A small protein surface that mixes charged loops with nonpolar strand residues poses a difficult chemical problem. A binder has to cover the nonpolar parts while compensating each polar group for the water it displaces. Here that surface belonged to the hypervirulence associated protein TUDOR domain-containing protein of the Pseudomonas syringae group, and the binder was an antibody Fv.

Target sequence: MTTAFKVGDAVRWNSEAGEIHGKVTKVHVKDVEFMGKQRPASKDEPQFEVKSDKTGHLAMHHAEALKRA

Starting antibody: VH: EVQLVESGGGLVQPGGSLRLSCAASGFTLSDGQTNWVRQAPGKGLEWVGEIIISKLFETTHYAESVKGRFTISRDDSKNSLYLQMNSLKTEDTAVYYCARRPPRRGKKRIPGDNKAPWGQGTTVTVSS VL: DIVMTQTPLSLSVTPGQPASISCKSSQSVVHYNGFNHLNWVLQKPGQSPQRLIYEASNRDSGVPDRFSGSGSGTDFTLKISRVEAEDVGVYYCMQDLGDNTFGQGTKLEIK

Co-folded model of the target and the binder:
Amino acid sequence: MTTAFKVGDAVRWNSEAGEIHGKVTKVHVKDVEFMGKQRPASKDEPQFEVKSDKTGHLAMHHAEALKRA
Amino acid sequence: EVQLVESGGGLVQPGGSLRLSCAASGFTLSDGQTNWVRQAPGKGLEWVGEIIISKLFETTHYAESVKGRFTISRDDSKNSLYLQMNSLKTEDTAVYYCARRPPRRGKKRIPGDNKAPWGQGTTVTVSS
Amino acid sequence: DIVMTQTPLSLSVTPGQPASISCKSSQSVVHYNGFNHLNWVLQKPGQSPQRLIYEASNRDSGVPDRFSGSGSGTDFTLKISRVEAEDVGVYYCMQDLGDNTFGQGTKLEIK
Repeated sequence: MTTAFKVGDAVRWNSEAGEIHGKVTKVHVKDVEFMGKQRPASKDEPQFEVKSDKTGHLAMHHAEALKRA
Repeated sequence: EVQLVESGGGLVQPGGSLRLSCAASGFTLSDGQTNWVRQAPGKGLEWVGEIIISKLFETTHYAESVKGRFTISRDDSKNSLYLQMNSLKTEDTAVYYCARRPPRRGKKRIPGDNKAPWGQGTTVTVSS
Repeated sequence: DIVMTQTPLSLSVTPGQPASISCKSSQSVVHYNGFNHLNWVLQKPGQSPQRLIYEASNRDSGVPDRFSGSGSGTDFTLKISRVEAEDVGVYYCMQDLGDNTFGQGTKLEIK
């Protein structure tokens, strides 16, 4: 029923290369610099740092862009 | 009648464990933000950690002094949160409060809810 | 960590006189959304804490209008226009922008 995402959860998201599978590695609840860009985040609208299972590359998304794996 | 009630405090030896409860009434913990805050005897308030819950996400954060030893969890069926305290130290002796941080006004999902209760506290004594 | 510094740490006031408490943060507590993540909390003797002011200047329900908060960014003030006996206790500022931090507290007493 509840699909609340948290650190360690297996997730999937869309990229230019298709659907990526990975895990949530961090949840940011305040502004953060990520890959040279300032990313807005708050306790009401956090950003999820995710890591690809295949490549290890990192990405950052709001919860709405993530799906449970 | 928005309320929080802590329980589970007591006397415990260093190295021991204890689980505190925070029960909510008049609102649900499953969509909101809740802090654990402690106060050592004769001292000021010290933030211990938080849990932030929505339908889309859940995240916990901890003060450096308790990270790795304390864990916040929830039981939605009882509208309750727990603070699991492991590897307790004498400096963990305090009154422990849970306190609500209401969502900001104008949030798309939760408009206008502003009640920020604190519980009455539960006392933890860590002593040989 | 955002360090919150309160002055004074102790304040003794004649009933009916005003009181003012300063809170300074080591970093701005204004988020990109425009809100000051600054709160004032009162702990009366023998009681649990209660929030008085949120977002720097907004009174919680039931808080008398003799309490007012002001300031932005890093400098904040709580004022009590006419101190009453029930106002005794310890006042804390607290930021909730990131990991929460409290000021040291200001003990208000009646002289």

All structures and outcomes below were predicted by computation, and none was measured in an experiment. Residues are numbered sequentially along each chain, not by an antibody convention. Each mutant was built on, and compared with, the best design so far, called the baseline.

The first mutant combined heavy-chain Leu56Tyr with light-chain Asn100Ala. Leu56, in CDR-H2, shared a backbone hydrogen bond with target Phe5 and rested against target Ala63 and Glu64, while Asn100, in CDR-L3, hydrogen-bonded to target Lys43. Modelling suggested that the pair hindered recognition of the target. No reliable pose emerged, so crowding by tyrosine and the loss of the asparagine amide were only possible causes.

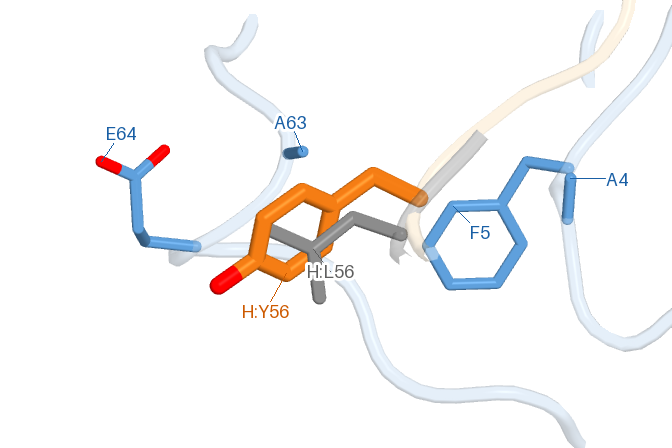
Heavy-chain Leu56Tyr, with the old side chain in gray, the new one in orange, and target Ala4, Phe5, Ala63 and Glu64 in blue. Here and below, any dashes link polar atoms that lie close in one sampled model; the text follows the consensus of the predictions, so the two can differ.

Heavy-chain Glu58Lys/Arg101Asn altered a CDR-H2 glutamate whose backbone paired with that of target Phe5, and a CDR-H3 arginine that grazed target Lys43 and Asp44. Carrying both mutations, the antibody was predicted to bind more weakly than the baseline. It could not be placed with confidence, leaving no contacts to show which change in charge mattered.

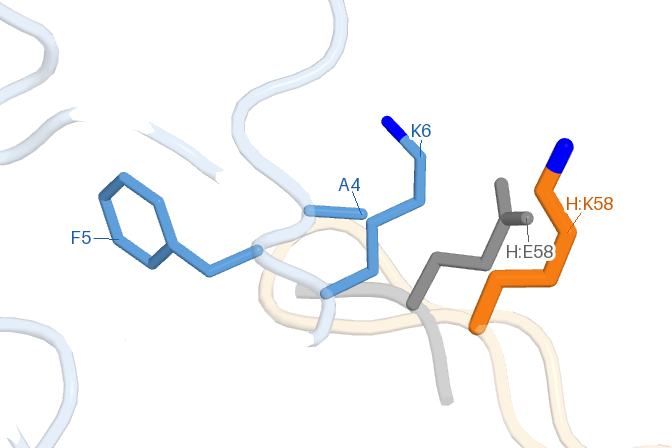
Heavy-chain Glu58Lys beside target Ala4, Phe5 and Lys6.

Light-chain Tyr32Ser replaced a CDR-L1 ring that lay against target Asp31, Pro40 and Ala41. The prediction was that binding would be improved, and this mutant became the baseline. Ser32 hydrogen-bonded to target Asp31 through both backbone and side chain. A small hydroxyl-bearing residue probably suited that carboxylate better than a bulky ring did.

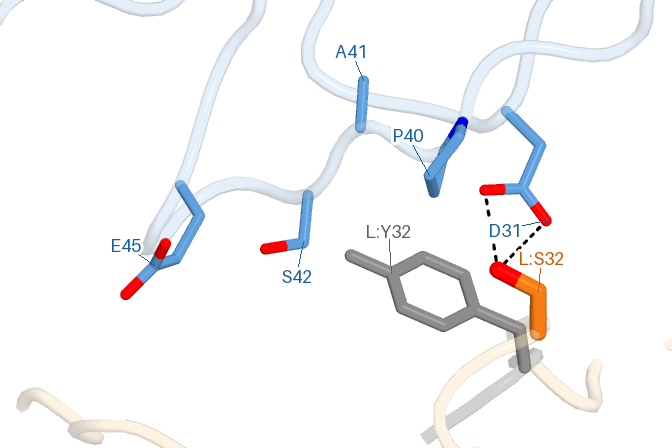
Light-chain Tyr32Ser with target Asp31, Pro40, Ala41, Ser42 and Glu45.

Heavy-chain Glu50Arg reversed the charge of a CDR-H2 residue that pressed against target Lys43 and formed a salt bridge with it. The mutation was expected to weaken binding greatly. No dependable pose was found, but the likely reason was electrostatic: the lysine would lose its counter-charge and face a longer, positive side chain instead.

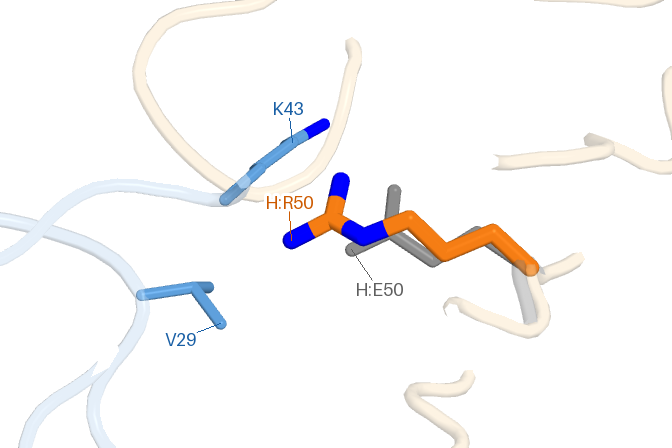
Heavy-chain Glu50Arg, laid onto the earlier design's pose, with target Val29 and Lys43.

Heavy-chain Leu56Arg/Arg104His changed the leucine beside target Ala63 and Glu64, along with a CDR-H3 arginine whose backbone hydrogen-bonded to target Asp44. In the calculations, this mutant behaved as a compromised binder. Both positions kept their contacts, and the backbone of heavy-chain Lys55 even gained a hydrogen bond to target Thr3, so the contacts did not explain the decline.

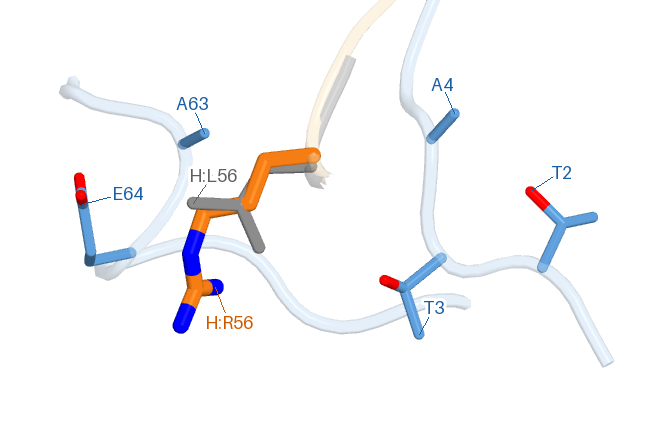
Heavy-chain Leu56Arg among target Thr2, Thr3, Ala4, Ala63 and Glu64.

Heavy-chain Leu56Asp changed only that leucine, with its backbone bond to target Phe5 and its contacts with target Ala63 and Glu64. The mutant was predicted to bind less strongly. Asp56 kept the backbone bond and still touched Ala63, but no longer Glu64. A short, acidic side chain probably covered this helical patch less well, and may have been repelled by the glutamate.

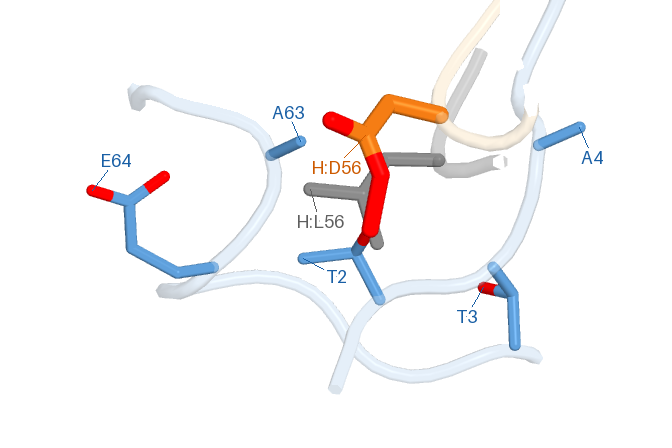
Heavy-chain Leu56Asp among target Thr2, Thr3, Ala4, Ala63 and Glu64.

Heavy-chain Arg104Tyr came together with light-chain Ser32Ile. In the baseline, the Arg104 backbone bonded to target Asp44, and Ser32 bonded to target Asp31. Modelling suggested that the combination hindered recognition. Tyr104 only brushed Asp44, Ile32 lay against target Asp31 and Pro40 without hydrogen bonds, and heavy-chain Arg101 sat near the like charge of target Lys43. Lost polar contacts were a plausible cause, though neither mutation could be singled out.

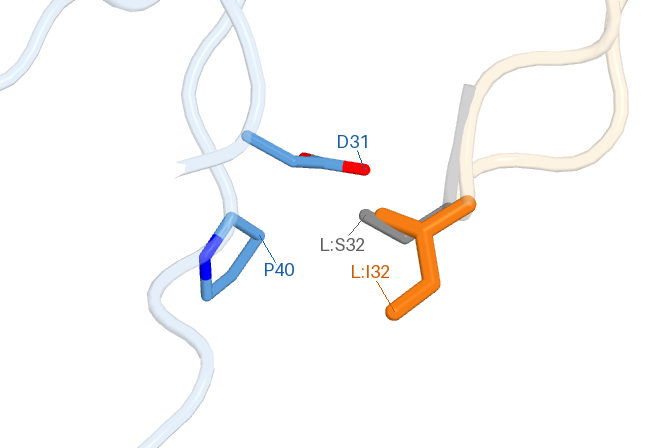
Light-chain Ser32Ile with target Asp31 and Pro40.

Heavy-chain Lys55Val/Leu56Phe altered neighbours in CDR-H2. Lys55 made only glancing contact with target Thr3 and Ala4, whereas Leu56 engaged target Phe5, Ala63 and Glu64. With these mutations, the antibody was predicted to be a far weaker binder than the baseline, and its pose was uncertain. An aromatic ring may have fitted poorly at position 56, or the branched valine may have disturbed the loop.

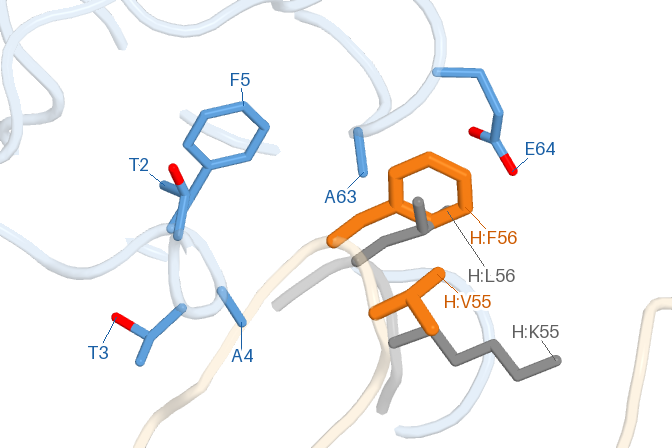
Heavy-chain Lys55Val/Leu56Phe with target Thr2 to Phe5, Ala63 and Glu64.

Heavy-chain Leu56Ala/Glu58Leu replaced both residues whose backbones paired with target Phe5. If these mutations were made, the calculations indicated, binding would be compromised. There was no trustworthy pose to inspect. Alanine and leucine can both make backbone bonds, so the cost may have come from reduced side-chain packing or an altered loop shape.

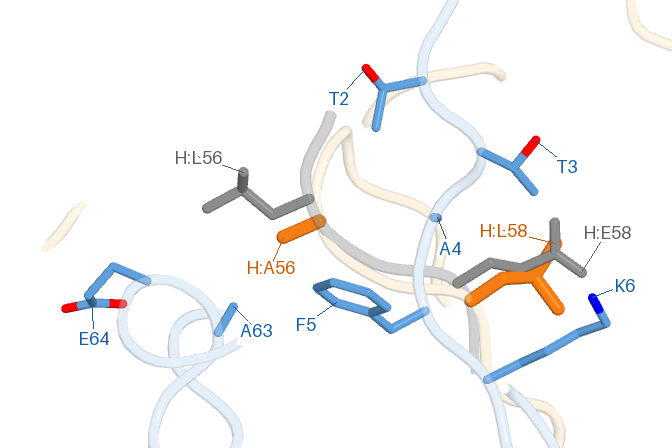
Heavy-chain Leu56Ala/Glu58Leu with target Thr2 to Lys6, Ala63 and Glu64.

Heavy-chain Phe57Tyr was paired with light-chain Leu97Tyr. Phe57, in CDR-H2, sat against target Pro46 and Phe48, while Leu97, in CDR-L3, scarcely reached target Lys30. The pair was expected to improve binding, and both mutations entered the baseline. Tyr57 kept the old contacts and added target Phe5 and Ala63, while Tyr97 lay along Lys30 and hydrogen-bonded to target Asp31. Around target Lys43, heavy-chain Gln33 gained a hydrogen bond to the backbone and heavy-chain Arg101 made closer contact. Fuller coverage of the site probably helped, but the share owed to each tyrosine was unknown.

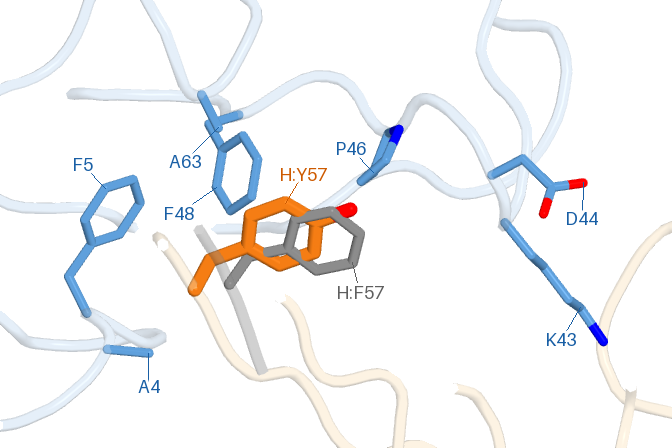
Heavy-chain Phe57Tyr with nearby target residues, including Phe5, Pro46, Phe48 and Ala63.

Heavy-chain Lys107Leu removed a CDR-H3 charge that, in this baseline, lay against target Glu45 and formed a salt bridge with it. The mutant behaved in the model as a poorer binder. Leu107 touched target Asp44 instead, and a nonpolar contact with this acidic loop was probably an inadequate substitute for an ion pair.

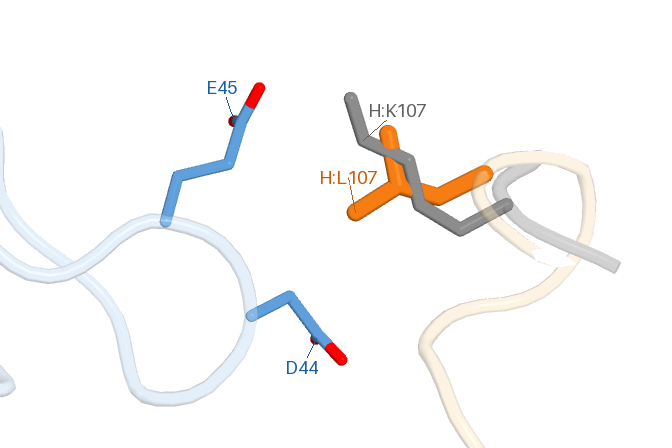
Heavy-chain Lys107Leu with target Asp44 and Glu45.

Heavy-chain Glu58Met/Lys107Ser changed the same partner of target Glu45, together with Glu58, which now had a salt bridge to target Lys6 besides its backbone bond to target Phe5. This mutant was predicted to bind much less strongly. Met58 retained only the backbone bond, and Ser107 made no lasting contact. Losing both ion pairs without replacement could account for the size of the drop.

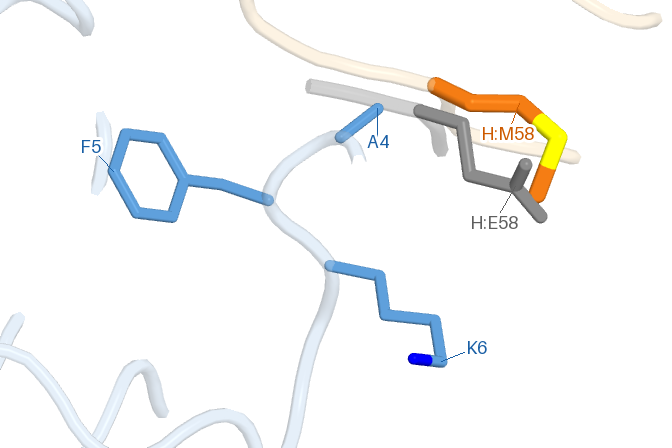
Heavy-chain Glu58Met beside target Ala4, Phe5 and Lys6.

Heavy-chain Lys107Gly was combined with light-chain Asn33Lys. Lys107 paired with target Glu45, whereas Asn33, in CDR-L1, had no persistent contact with the target. Modelling suggested that the two enhanced recognition, and both were carried into the baseline. Gly107 hardly touched Glu45, but light-chain Lys33 now formed a salt bridge with it. The backbone of light-chain Asp96 lost its hydrogen bond to target Lys43. Glu45 apparently favored a positive partner that either chain could supply, which would explain why removing Lys107 was tolerated here, although neither mutation was examined alone.

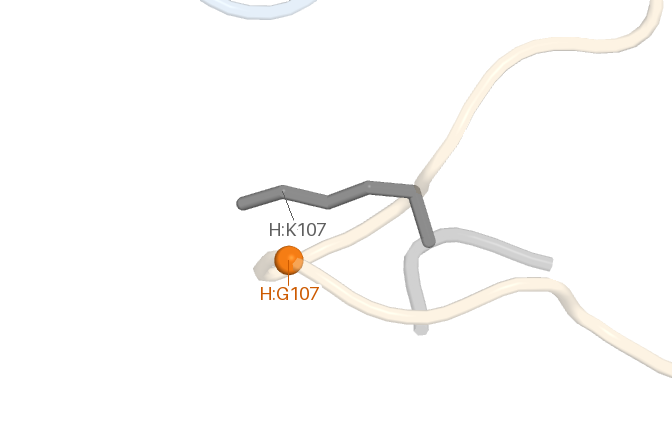
Heavy-chain Lys107Gly, with the old binder laid onto the new pose and no target residue close enough to be drawn.

Heavy-chain Leu56Tyr/Glu58Ile returned to the residues that held the backbone of target Phe5, with Leu56 also covering target Ala63 and Glu64. Carrying this pair, the antibody was predicted to be a far weaker binder than the baseline. No convincing pose was obtained. The result was consistent with a preference for leucine at position 56, but isoleucine at position 58 could also have contributed.

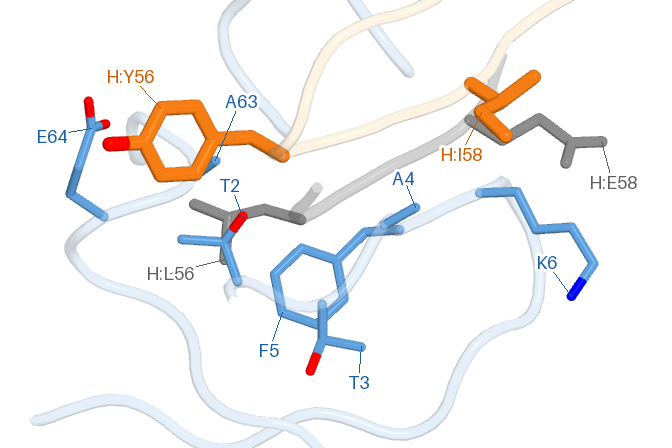
Heavy-chain Leu56Tyr/Glu58Ile with target Thr2 to Lys6, Ala63 and Glu64.

Heavy-chain Tyr57Phe was joined by light-chain Tyr97Ala. Tyr57 touched target Phe5, Pro46, Phe48 and Ala63, while Tyr97 rested on target Lys30 and Asp31 and hydrogen-bonded to the latter. The prediction was that binding would be severely compromised. Phe57 kept only Pro46 and Phe48, and Ala97 merely grazed Lys30. Hydrogen bonds from heavy-chain Gln33 to the target Lys43 backbone and from light-chain His31 to Asp31 disappeared, as did the close packing of heavy-chain Glu50 against Lys43, though His31 gained contact with target Ser42. One or both tyrosines therefore seemed to support the surrounding interface too.

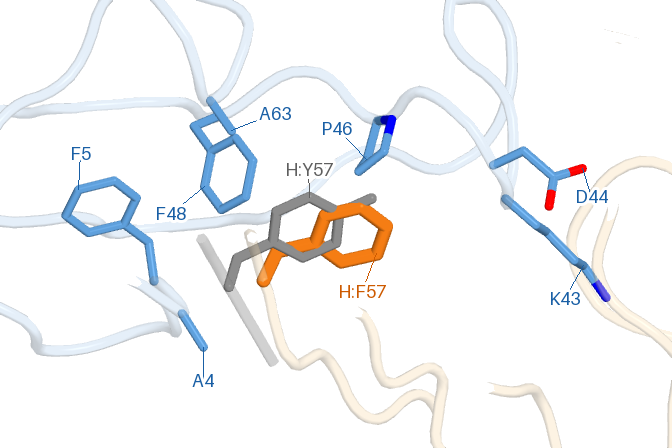
Heavy-chain Tyr57Phe with nearby target residues, including Phe5, Pro46, Phe48 and Ala63.

Light-chain Ser32Tyr restored the starting residue where serine hydrogen-bonded to target Asp31 through backbone and side chain. It was expected to weaken binding greatly. Tyr32 kept the backbone bond and lay against target Asp31 and Pro40, but the side-chain bond was gone, and light-chain His31 lost its hold on Asp31. The ring probably obstructed the polar network around that aspartate.

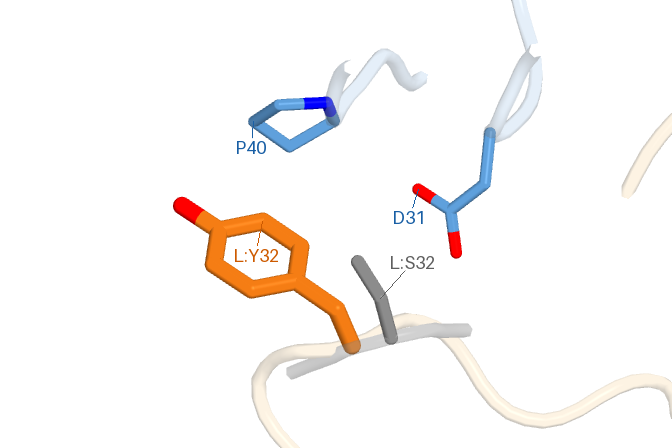
Light-chain Ser32Tyr with target Asp31 and Pro40.

The best design overall carried heavy-chain Phe57Tyr/Lys107Gly and light-chain Tyr32Ser/Asn33Lys/Leu97Tyr. It was predicted to bind far better than the starting antibody, and its interface was modelled with confidence.

Final antibody: VH: EVQLVESGGGLVQPGGSLRLSCAASGFTLSDGQTNWVRQAPGKGLEWVGEIIISKLYETTHYAESVKGRFTISRDDSKNSLYLQMNSLKTEDTAVYYCARRPPRRGGKRIPGDNKAPWGQGTTVTVSS VL: DIVMTQTPLSLSVTPGQPASISCKSSQSVVHSKGFNHLNWVLQKPGQSPQRLIYEASNRDSGVPDRFSGSGSGTDFTLKISRVEAEDVGVYYCMQDYGDNTFGQGTKLEIK

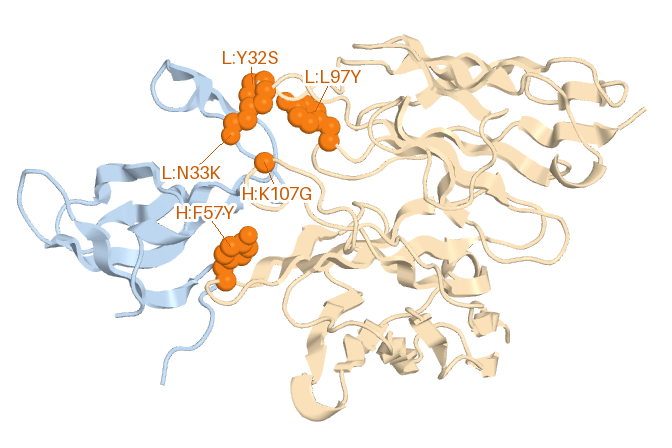
The whole final complex, with the target in pale blue, the binder in pale orange, and side chains that differ from the start as orange spheres.

Taken together, the predictions favored a binder that gave the target's charged loops specific partners. Target Lys43 was best served by an acid at heavy-chain position 50, amid hydrogen bonds from heavy-chain Gln33 and light-chain Gly98 and Asn100. Target Asp44 was met by heavy-chain Arg101 and the Arg104 backbone, and target Glu45 by a lysine, finally at light-chain position 33. Target Asp31 favored a small hydrogen-bond donor at light-chain position 32, supported by light-chain His31 and Tyr97.

On the less polar side of the site, the favored heavy chain had leucine at 56 against target Ala63 and Glu64, tyrosine at 57 among target Phe5, Pro46 and Phe48, and glutamate at 58, with the backbones of 56 and 58 bonded to Phe5. The evidence for positions 57 and 58 came only from paired mutations. The predictions argued against a positive charge at heavy-chain 50, replacing heavy-chain Leu56, bulk at light-chain 32, and leaving target Glu45 without a positive partner.